# Fitting a minibinder to a strand edge on a bacterial restriction endonuclease domain

The site on this bacterial restriction endonuclease domain-containing protein poses a mixed chemical problem. A strand edge offers backbone hydrogen bonds, while the surface beside it mingles hydrophobic and charged side chains. A binder has to cover the greasy parts without stranding polar groups away from water.

Target sequence: MDVPTATQFAICIRSDDPDLLTPRKIYQILPDTSAARSSYLRVVDNEGEDYLYPSQCFIRVEFAPDIERVLLQVP

Starting design, a 70-residue minibinder: GASRPVEYEFYVPMDGGRRSLIRVIVKDKHEALIVFMVLRRFFKDREQRRALREASDDVLDLLDELEAQQ

Here is the predicted structure of the unmutated complex.
Amino acid sequence: MDVPTATQFAICIRSDDPDLLTPRKIYQILPDTSAARSSYLRVVDNEGEDYLYPSQCFIRVEFAPDIERVLLQVP
Amino acid sequence: GASRPVEYEFYVPMDGGRRSLIRVIVKDKHEALIVFMVLRRFFKDREQRRALREASDDVLDLLDELEAQQ
Repeated sequence: MDVPTATQFAICIRSDDPDLLTPRKIYQILPDTSAARSSYLRVVDNEGEDYLYPSQCFIRVEFAPDIERVLLQVP
Repeated sequence: GASRPVEYEFYVPMDGGRRSLIRVIVKDKHEALIVFMVLRRFFKDREQRRALREASDDVLDLLDELEAQQ
């Protein structure tokens, strides 16, 4: 039985609104099974709000939990 | 187009002597370069940068091999 320790993040590669999503910045992805079935990611943007964004605008990265704290400390 | 992303796992040394897993999912060399450029902003220790460089080289080689098979 694998330990579910990985946290999902995404790097923005394209954005229609750079104030909300900055290209080459890393973002936290929230679980959303409906979004995943539609090729969307629920992403917490620069204003701290979560919205659905097309998955193709991101590069997905998975981290062990101890890395998460490092990533969330950088603006 | 139809995306065929490459998944690659590697470990980065962390505080306390532990190694922590990172998985990257990239479809081409452009995405791979972006991922490792971003990761270098967070991992500054000499051994961490060595791990990132080795992983970056491995991913780029893998992507070259896959492209050559087309």

All structures and changes in binding described here come from computation, and no experiment has checked them.

The binder's second strand pairs with the target's R60, E62 and A64, and its first helix lies across the neighboring side chains. Each step edits the binder and is compared with the parent sequence, meaning the best design up to that point.

## Where the helix and strand meet the target

Step 1, V to I at position 35, is predicted to bind more weakly. The binder's V35 sits in the helix against the target's I11 and I59, and with isoleucine the complex cannot be modelled reliably. Both side chains are hydrophobic, so the likely problem is too little room for the extra carbon.

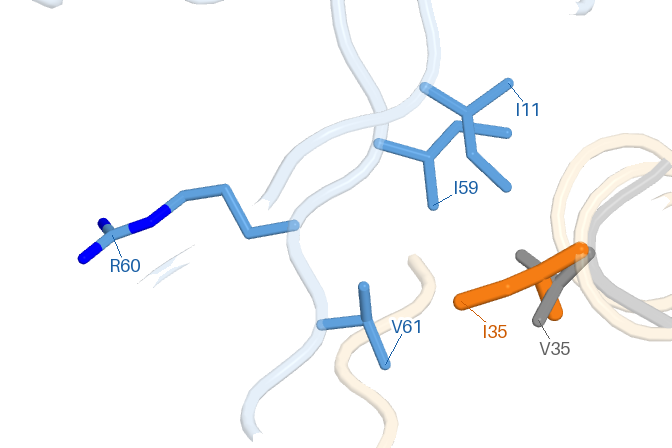
V to I at position 35 near the target's I11, I59, R60 and V61, with the old side chain gray, the new one orange and target residues blue. Each close-up shows one of several predicted models, with close polar atoms joined by dashes; a bond that most other predictions lack is treated as absent in the text.

Step 2 changes R to D at position 23, and the modelled interaction gets much weaker. The binder's R23 makes both a backbone hydrogen bond and a salt bridge with the target's E62, whereas the variant has no dependable bound position. Aspartate would put a negative charge beside that glutamate, which plausibly disrupts the strand pairing.

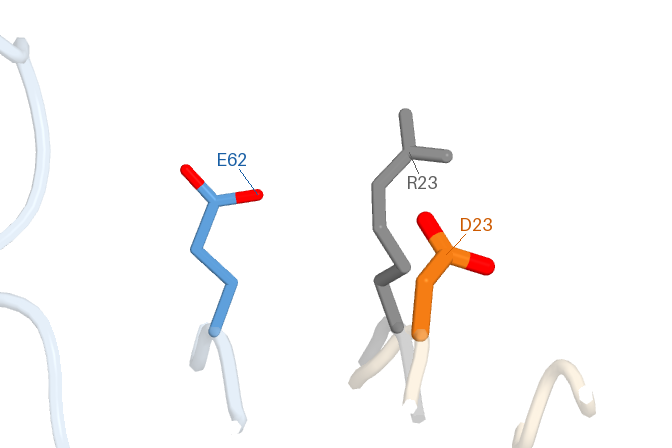
R to D at position 23, beside the target's E62.

In step 3, M to D at position 37 is predicted to boost binding. Methionine in this helix position only rests against the target's R24, while aspartate forms a salt bridge with it. The complementary charge probably explains the gain, and D37 joins the parent sequence.

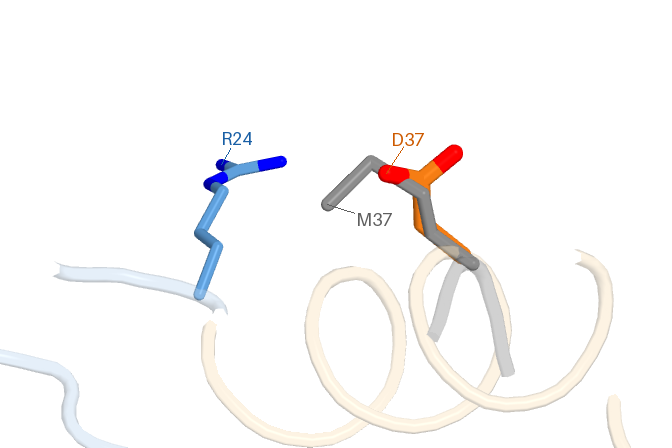
M to D at position 37, with the target's R24.

Step 4, I to T at position 25, is computed to be favorable and is also kept. This strand residue retains its backbone hydrogen bond to the target's R60 but gives up side-chain packing against it. A lost contact does not explain a gain, though a small polar residue may suit the charged surroundings better.

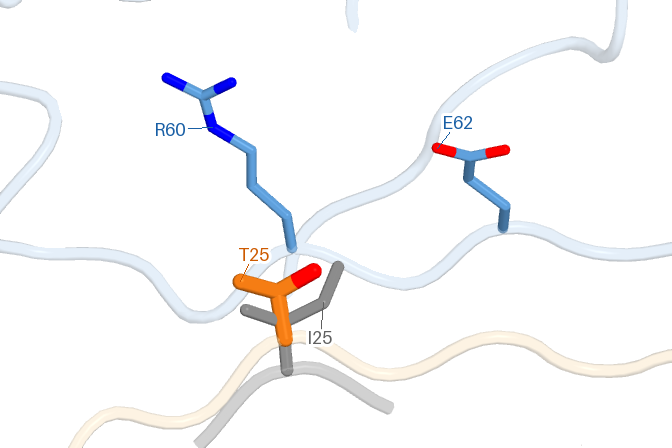
I to T at position 25, near the target's R60 and E62.

With L to H at position 39, step 5 is predicted to diminish binding sharply. The binder's L39 reaches from the helix to the target's F63, and the histidine variant cannot be placed with confidence. A polar ring is presumably a poor substitute for leucine in this hydrophobic spot.

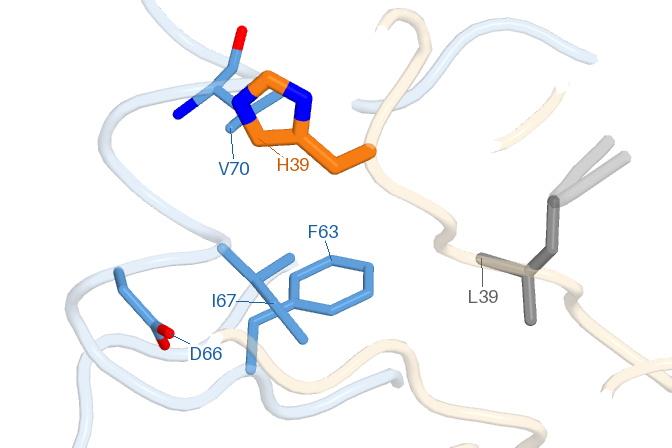
L to H at position 39, overlaid on the earlier design's pose, with the target's F63, D66, I67 and V70.

Step 6, E to Q at position 31, leaves predicted binding about the same. The binder's glutamate touches the target's I13 and I59, and glutamine keeps only I59. The negative charge seems unimportant, and the parent sequence stays as it is.

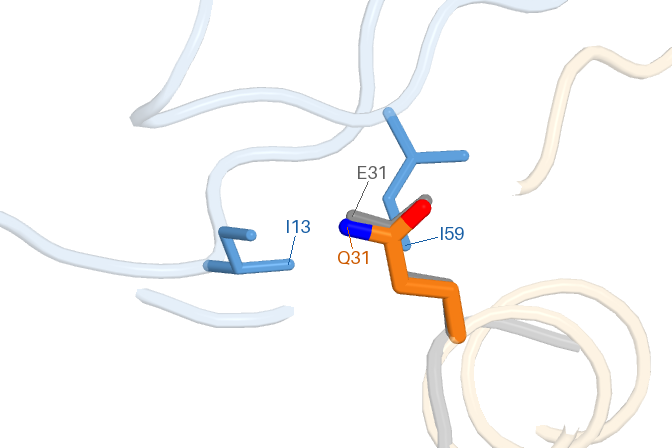
E to Q at position 31, by the target's I13 and I59.

## The broad face across both binder elements

Step 7 combines I to L at position 22, L to A at position 39, F to S at position 42 and F to Y at position 43, and is predicted to bind far more weakly. The original residues together cover the target's I26, F63, I67, L71 and V74. No trustworthy complex emerges for the variant. Stripping hydrophobic bulk from this patch is a reasonable explanation, but no single edit can be blamed.

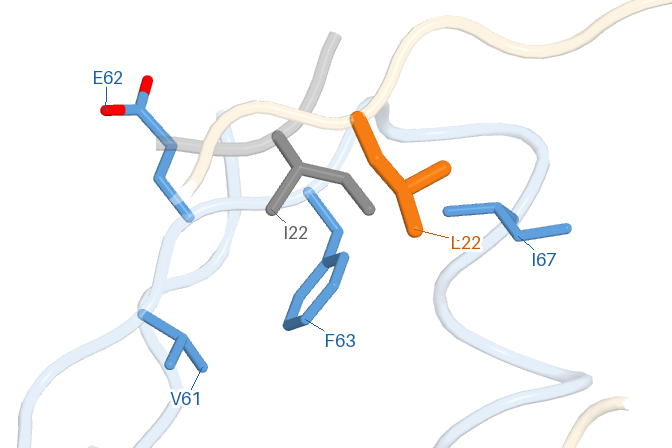
I to L at position 22, with the target's V61, E62, F63 and I67.

Step 8 brings L to M at position 21, E to Q at position 31, V to A at position 35 and F to E at position 42, and the modelled interaction gets stronger. The binder's M21 keeps the backbone bond to the target's A64, and Q31 touches I13 and I59. Position 35 lets go of I11 but holds I59, while position 42 loses V74 but still meets I26 and L71.

The binder's V24 also gains contact with the target's V61. A smaller residue at 35 might let the surfaces settle closer, which would fit step 1, but the credit belongs to the group. All four edits enter the parent sequence.

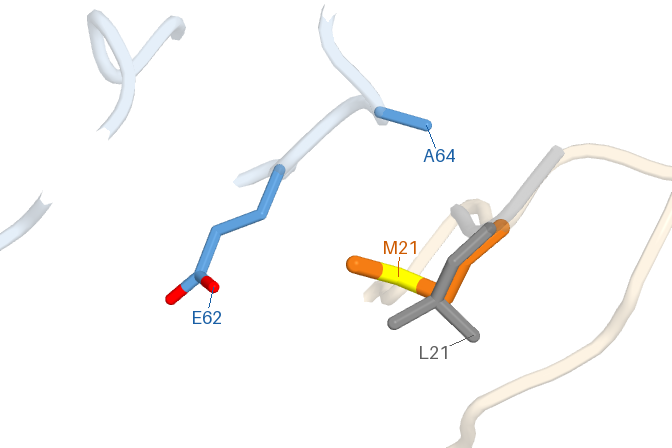
L to M at position 21, near the target's E62 and A64.

In step 9, S to Q at position 20, I to V at position 34, V to A at position 38 and L to G at position 39 are together computed to be strongly unfavorable. In the parent sequence, S20 hydrogen-bonds to the target's D66, and the three helix residues cover its I11, R24, I26, I59 and F63. The variant's placement is uncertain. Shrinking all three probably hollows out the interface, and glycine may also loosen the helix.

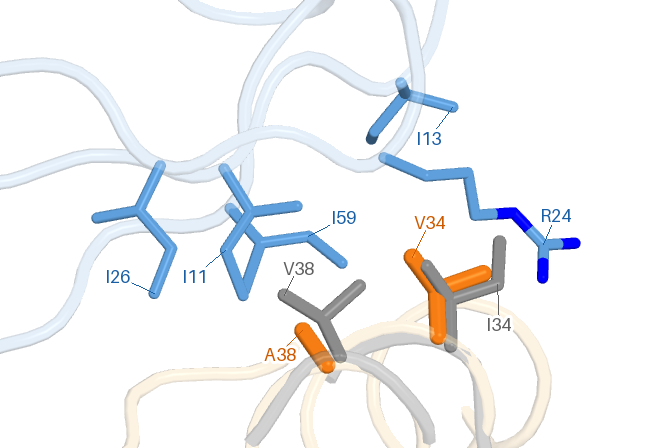
I to V at position 34 and V to A at position 38, overlaid on the earlier design's pose, with the target's I11, I13, R24, I26 and I59.

Step 10 makes A to P at position 2, S to A at position 20, T to D at position 25 and D to E at position 37, with no clear change in predicted binding. Position 2 has no lasting target contact either way. The binder's A20 loses the hydrogen bond to the target's D66 but still touches I67, D25 keeps its backbone bond to R60 and adds side-chain contact, and E37 preserves the salt bridge to R24. These positions appear to allow some latitude, although opposing effects could cancel. The set is not kept.

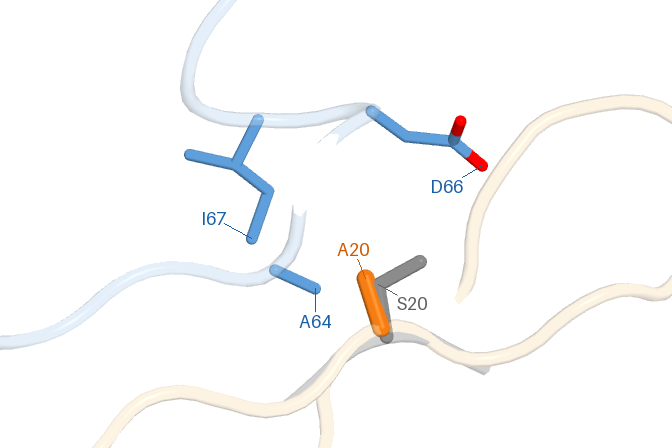
S to A at position 20, with the target's A64, D66 and I67.

Step 11 tries R to H at position 18, V to F at position 24, V to A at position 38 and F to L at position 43, and is predicted to be very harmful. Position 18 trades a salt bridge with the target's D66 for a hydrogen bond, and F24 still meets V61. The binder's A38 keeps I11 but no longer reaches the target's R24 or I26, and L43 leaves I67 and only grazes V70.

The backbone bond from the binder's T25 to the target's R60 disappears too. Thinner packing and a disturbed strand could both contribute.

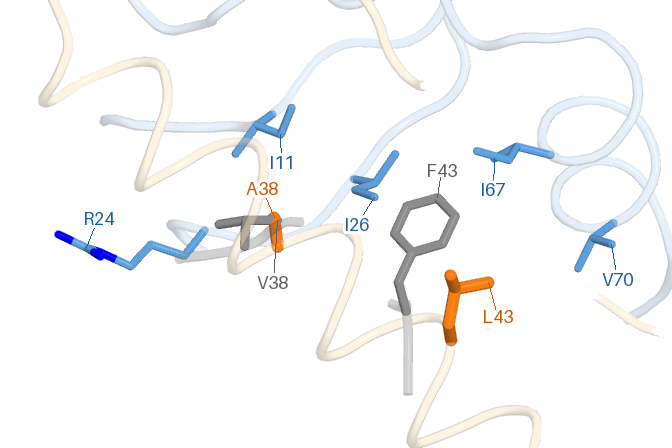
V to A at position 38 and F to L at position 43, with the target's I11, R24, I26, I67 and V70.

## The rim of the interface

Step 12, L to R at position 33, makes no real difference to predicted binding and is not adopted. Neither side chain at this helix position holds a contact with the target, so the new charge has no evident partner.

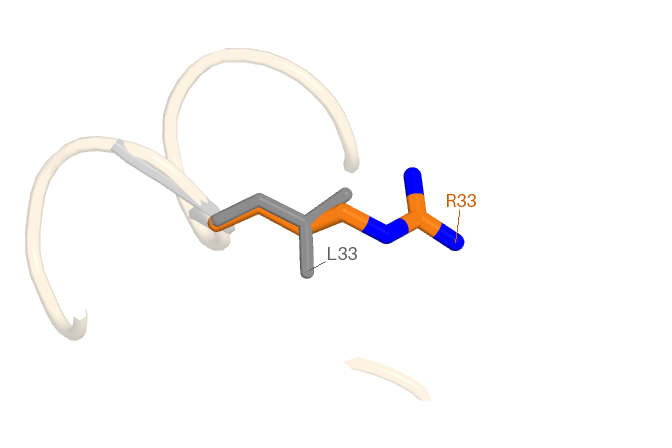
L to R at position 33, with no target residue close enough to draw.

For step 13, R to A at position 18 is predicted to be harmless but no help, so arginine stays. The binder's R18 forms a salt bridge with the target's D66 while sitting close to its positively charged R69. Alanine gives up both, and the lost attraction and repulsion may roughly cancel.

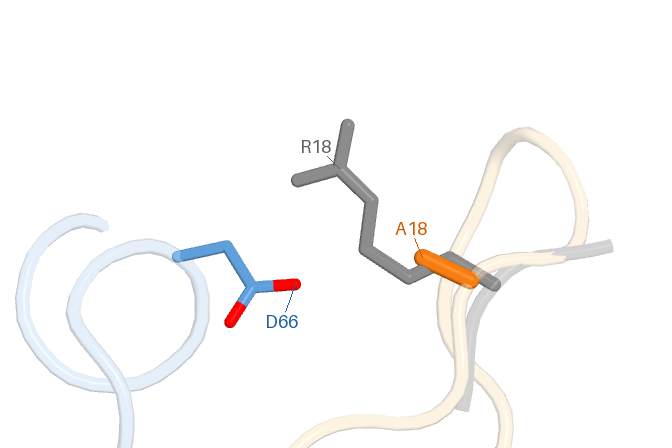
R to A at position 18, near the target's D66.

Step 14 swaps R to E at position 41, and the modelled interaction is essentially unchanged. The binder's R41 lies near the like charge of the target's R24. Glutamate removes that pairing but forms no steady contact of its own, suggesting that the repulsion costs little. The edit is dropped.

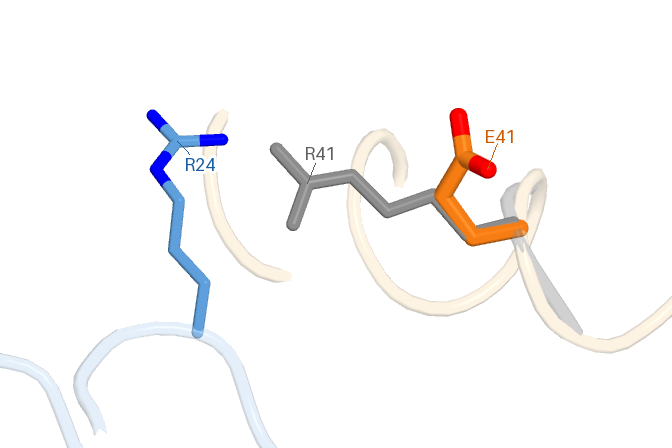
R to E at position 41, near the target's R24.

## Along the paired strand and its neighbors

Step 15 joins M to F at position 14, M to Y at position 21, I to L at position 34 and L to S at position 39, and is predicted to diminish binding greatly. In the parent sequence, M14 lies against the target's D66 and I67, M21 pairs with A64, I34 meets R24 and I59, and L39 meets F63. The variant yields no reliable binding mode. Losing L39 would fit step 5, though the added aromatic rings could also interfere.

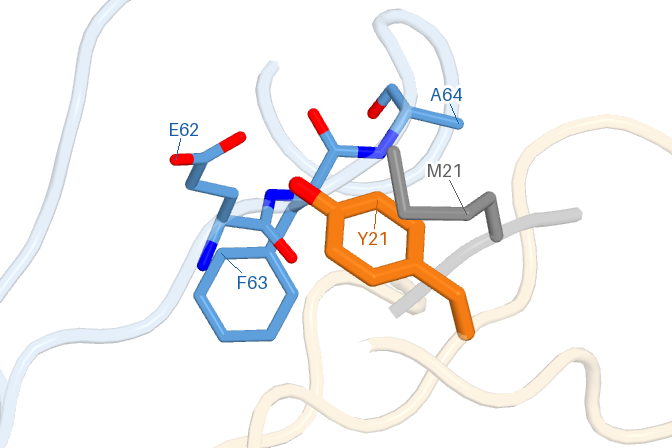
M to Y at position 21, overlaid on the earlier design's pose, with the target's E62, F63 and A64.

In step 16, V to I at position 26 is computed to be neutral and is not retained. Either residue at this strand position merely brushes the target's I59, so the extra carbon seems to bury little.

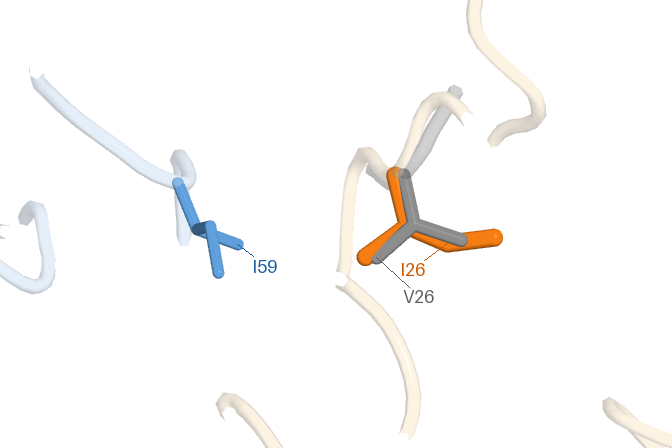
V to I at position 26, by the target's I59.

Step 17 applies M to N at position 14, S to K at position 20, I to M at position 22 and Q to F at position 31, and the design is predicted to bind much more weakly. The first three original residues surround the target's I67, and Q31 touches its I13 and I59. The model cannot settle on a convincing complex. Changing so much of the shape and polarity around I67 may be responsible, but the edits cannot be separated.

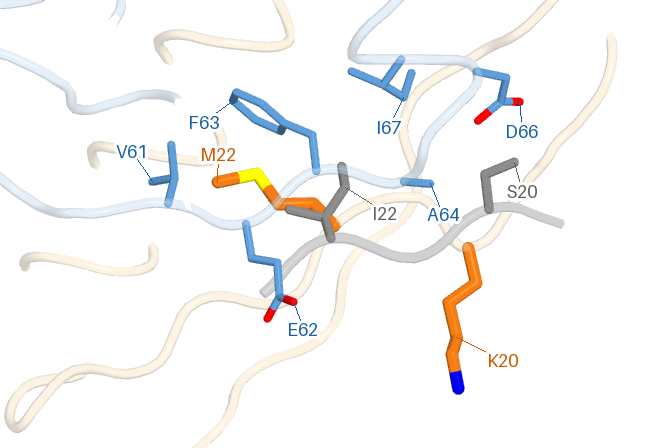
I to M at position 22 and S to K at position 20, with the target's V61, E62, F63, A64, D66 and I67.

Step 18, R to M at position 23, leaves predicted binding level and is not carried forward. Methionine loses the salt bridge to the target's E62 but keeps the backbone bond and side-chain contact. The salt bridge thus looks dispensable, and the loss in step 2 more likely reflects aspartate's negative charge, short reach or poor fit in a strand.

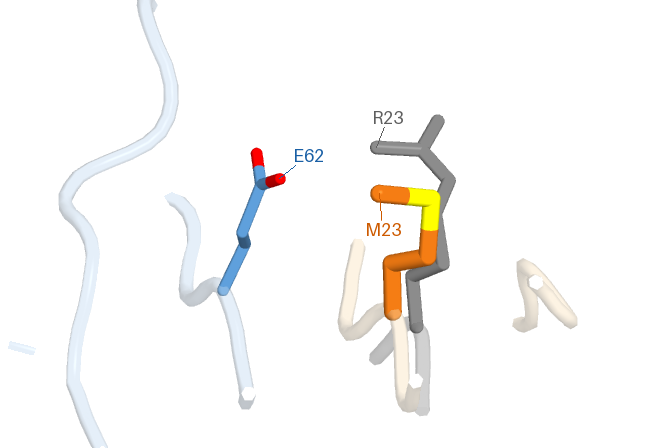
R to M at position 23, beside the target's E62.

With Q to R at position 31, step 19 is computed to be neither favorable nor unfavorable, so glutamine stays. Arginine still touches the target's I13 and I59 and adds a hydrogen bond to the backbone of Q56. That bond may barely repay the cost of displacing water and restraining a flexible side chain.

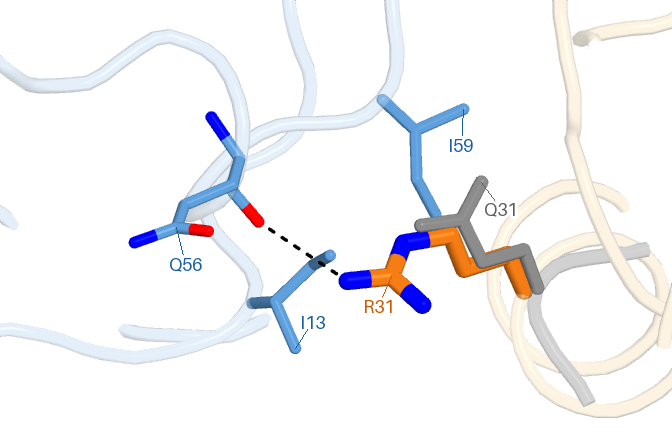
Q to R at position 31, with the target's I13, Q56 and I59.

## What this target wants from a binder

The best design overall comes from step 8 and carries M21, T25, Q31, A35, D37 and E42. It is predicted to bind far more tightly than the starting design, with a confidently modelled interface.

Final design: GASRPVEYEFYVPMDGGRRSMIRVTVKDKHQALIAFDVLRREFKDREQRRALREASDDVLDLLDELEAQQ

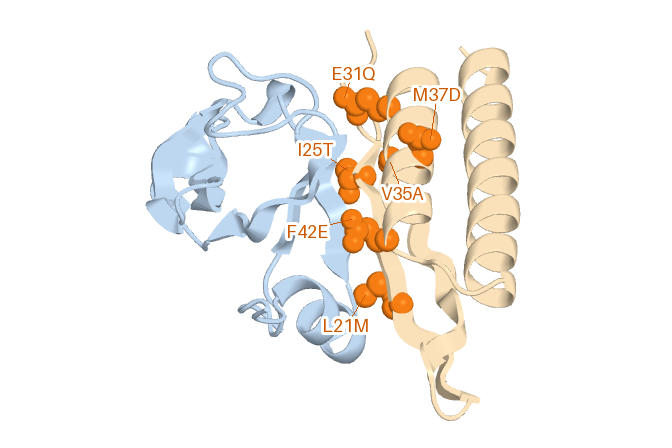
The final complex, with the target pale blue, the binder pale orange and side chains that differ from the start shown as orange spheres.

The predictions favor an intact strand pairing, with binder positions 21, 23 and 25 bonded to the backbone of the target's A64, E62 and R60. Position 23 accepts a long side chain, arginine or methionine, while aspartate is one to avoid. Threonine is preferred over isoleucine at 25.

Beside that strand, they favor hydrophobic cover for the target's F63 and I67 from the binder's M14, I22, L39 and F43, with I34 and V38 covering the patch around I11, I26 and I59. The evidence is clearest for L39, since every variant replacing it fares far worse in the models, although only histidine is tried alone. Support for the others comes from contacts and grouped edits.

The models also favor an acidic residue at binder position 37, facing the target's R24, and a small one at 35, where isoleucine is predicted to be harmful. The charge changes tried singly at positions 18, 31, 33 and 41 do little, so an extra polar contact on the rim should not be assumed to improve predicted binding.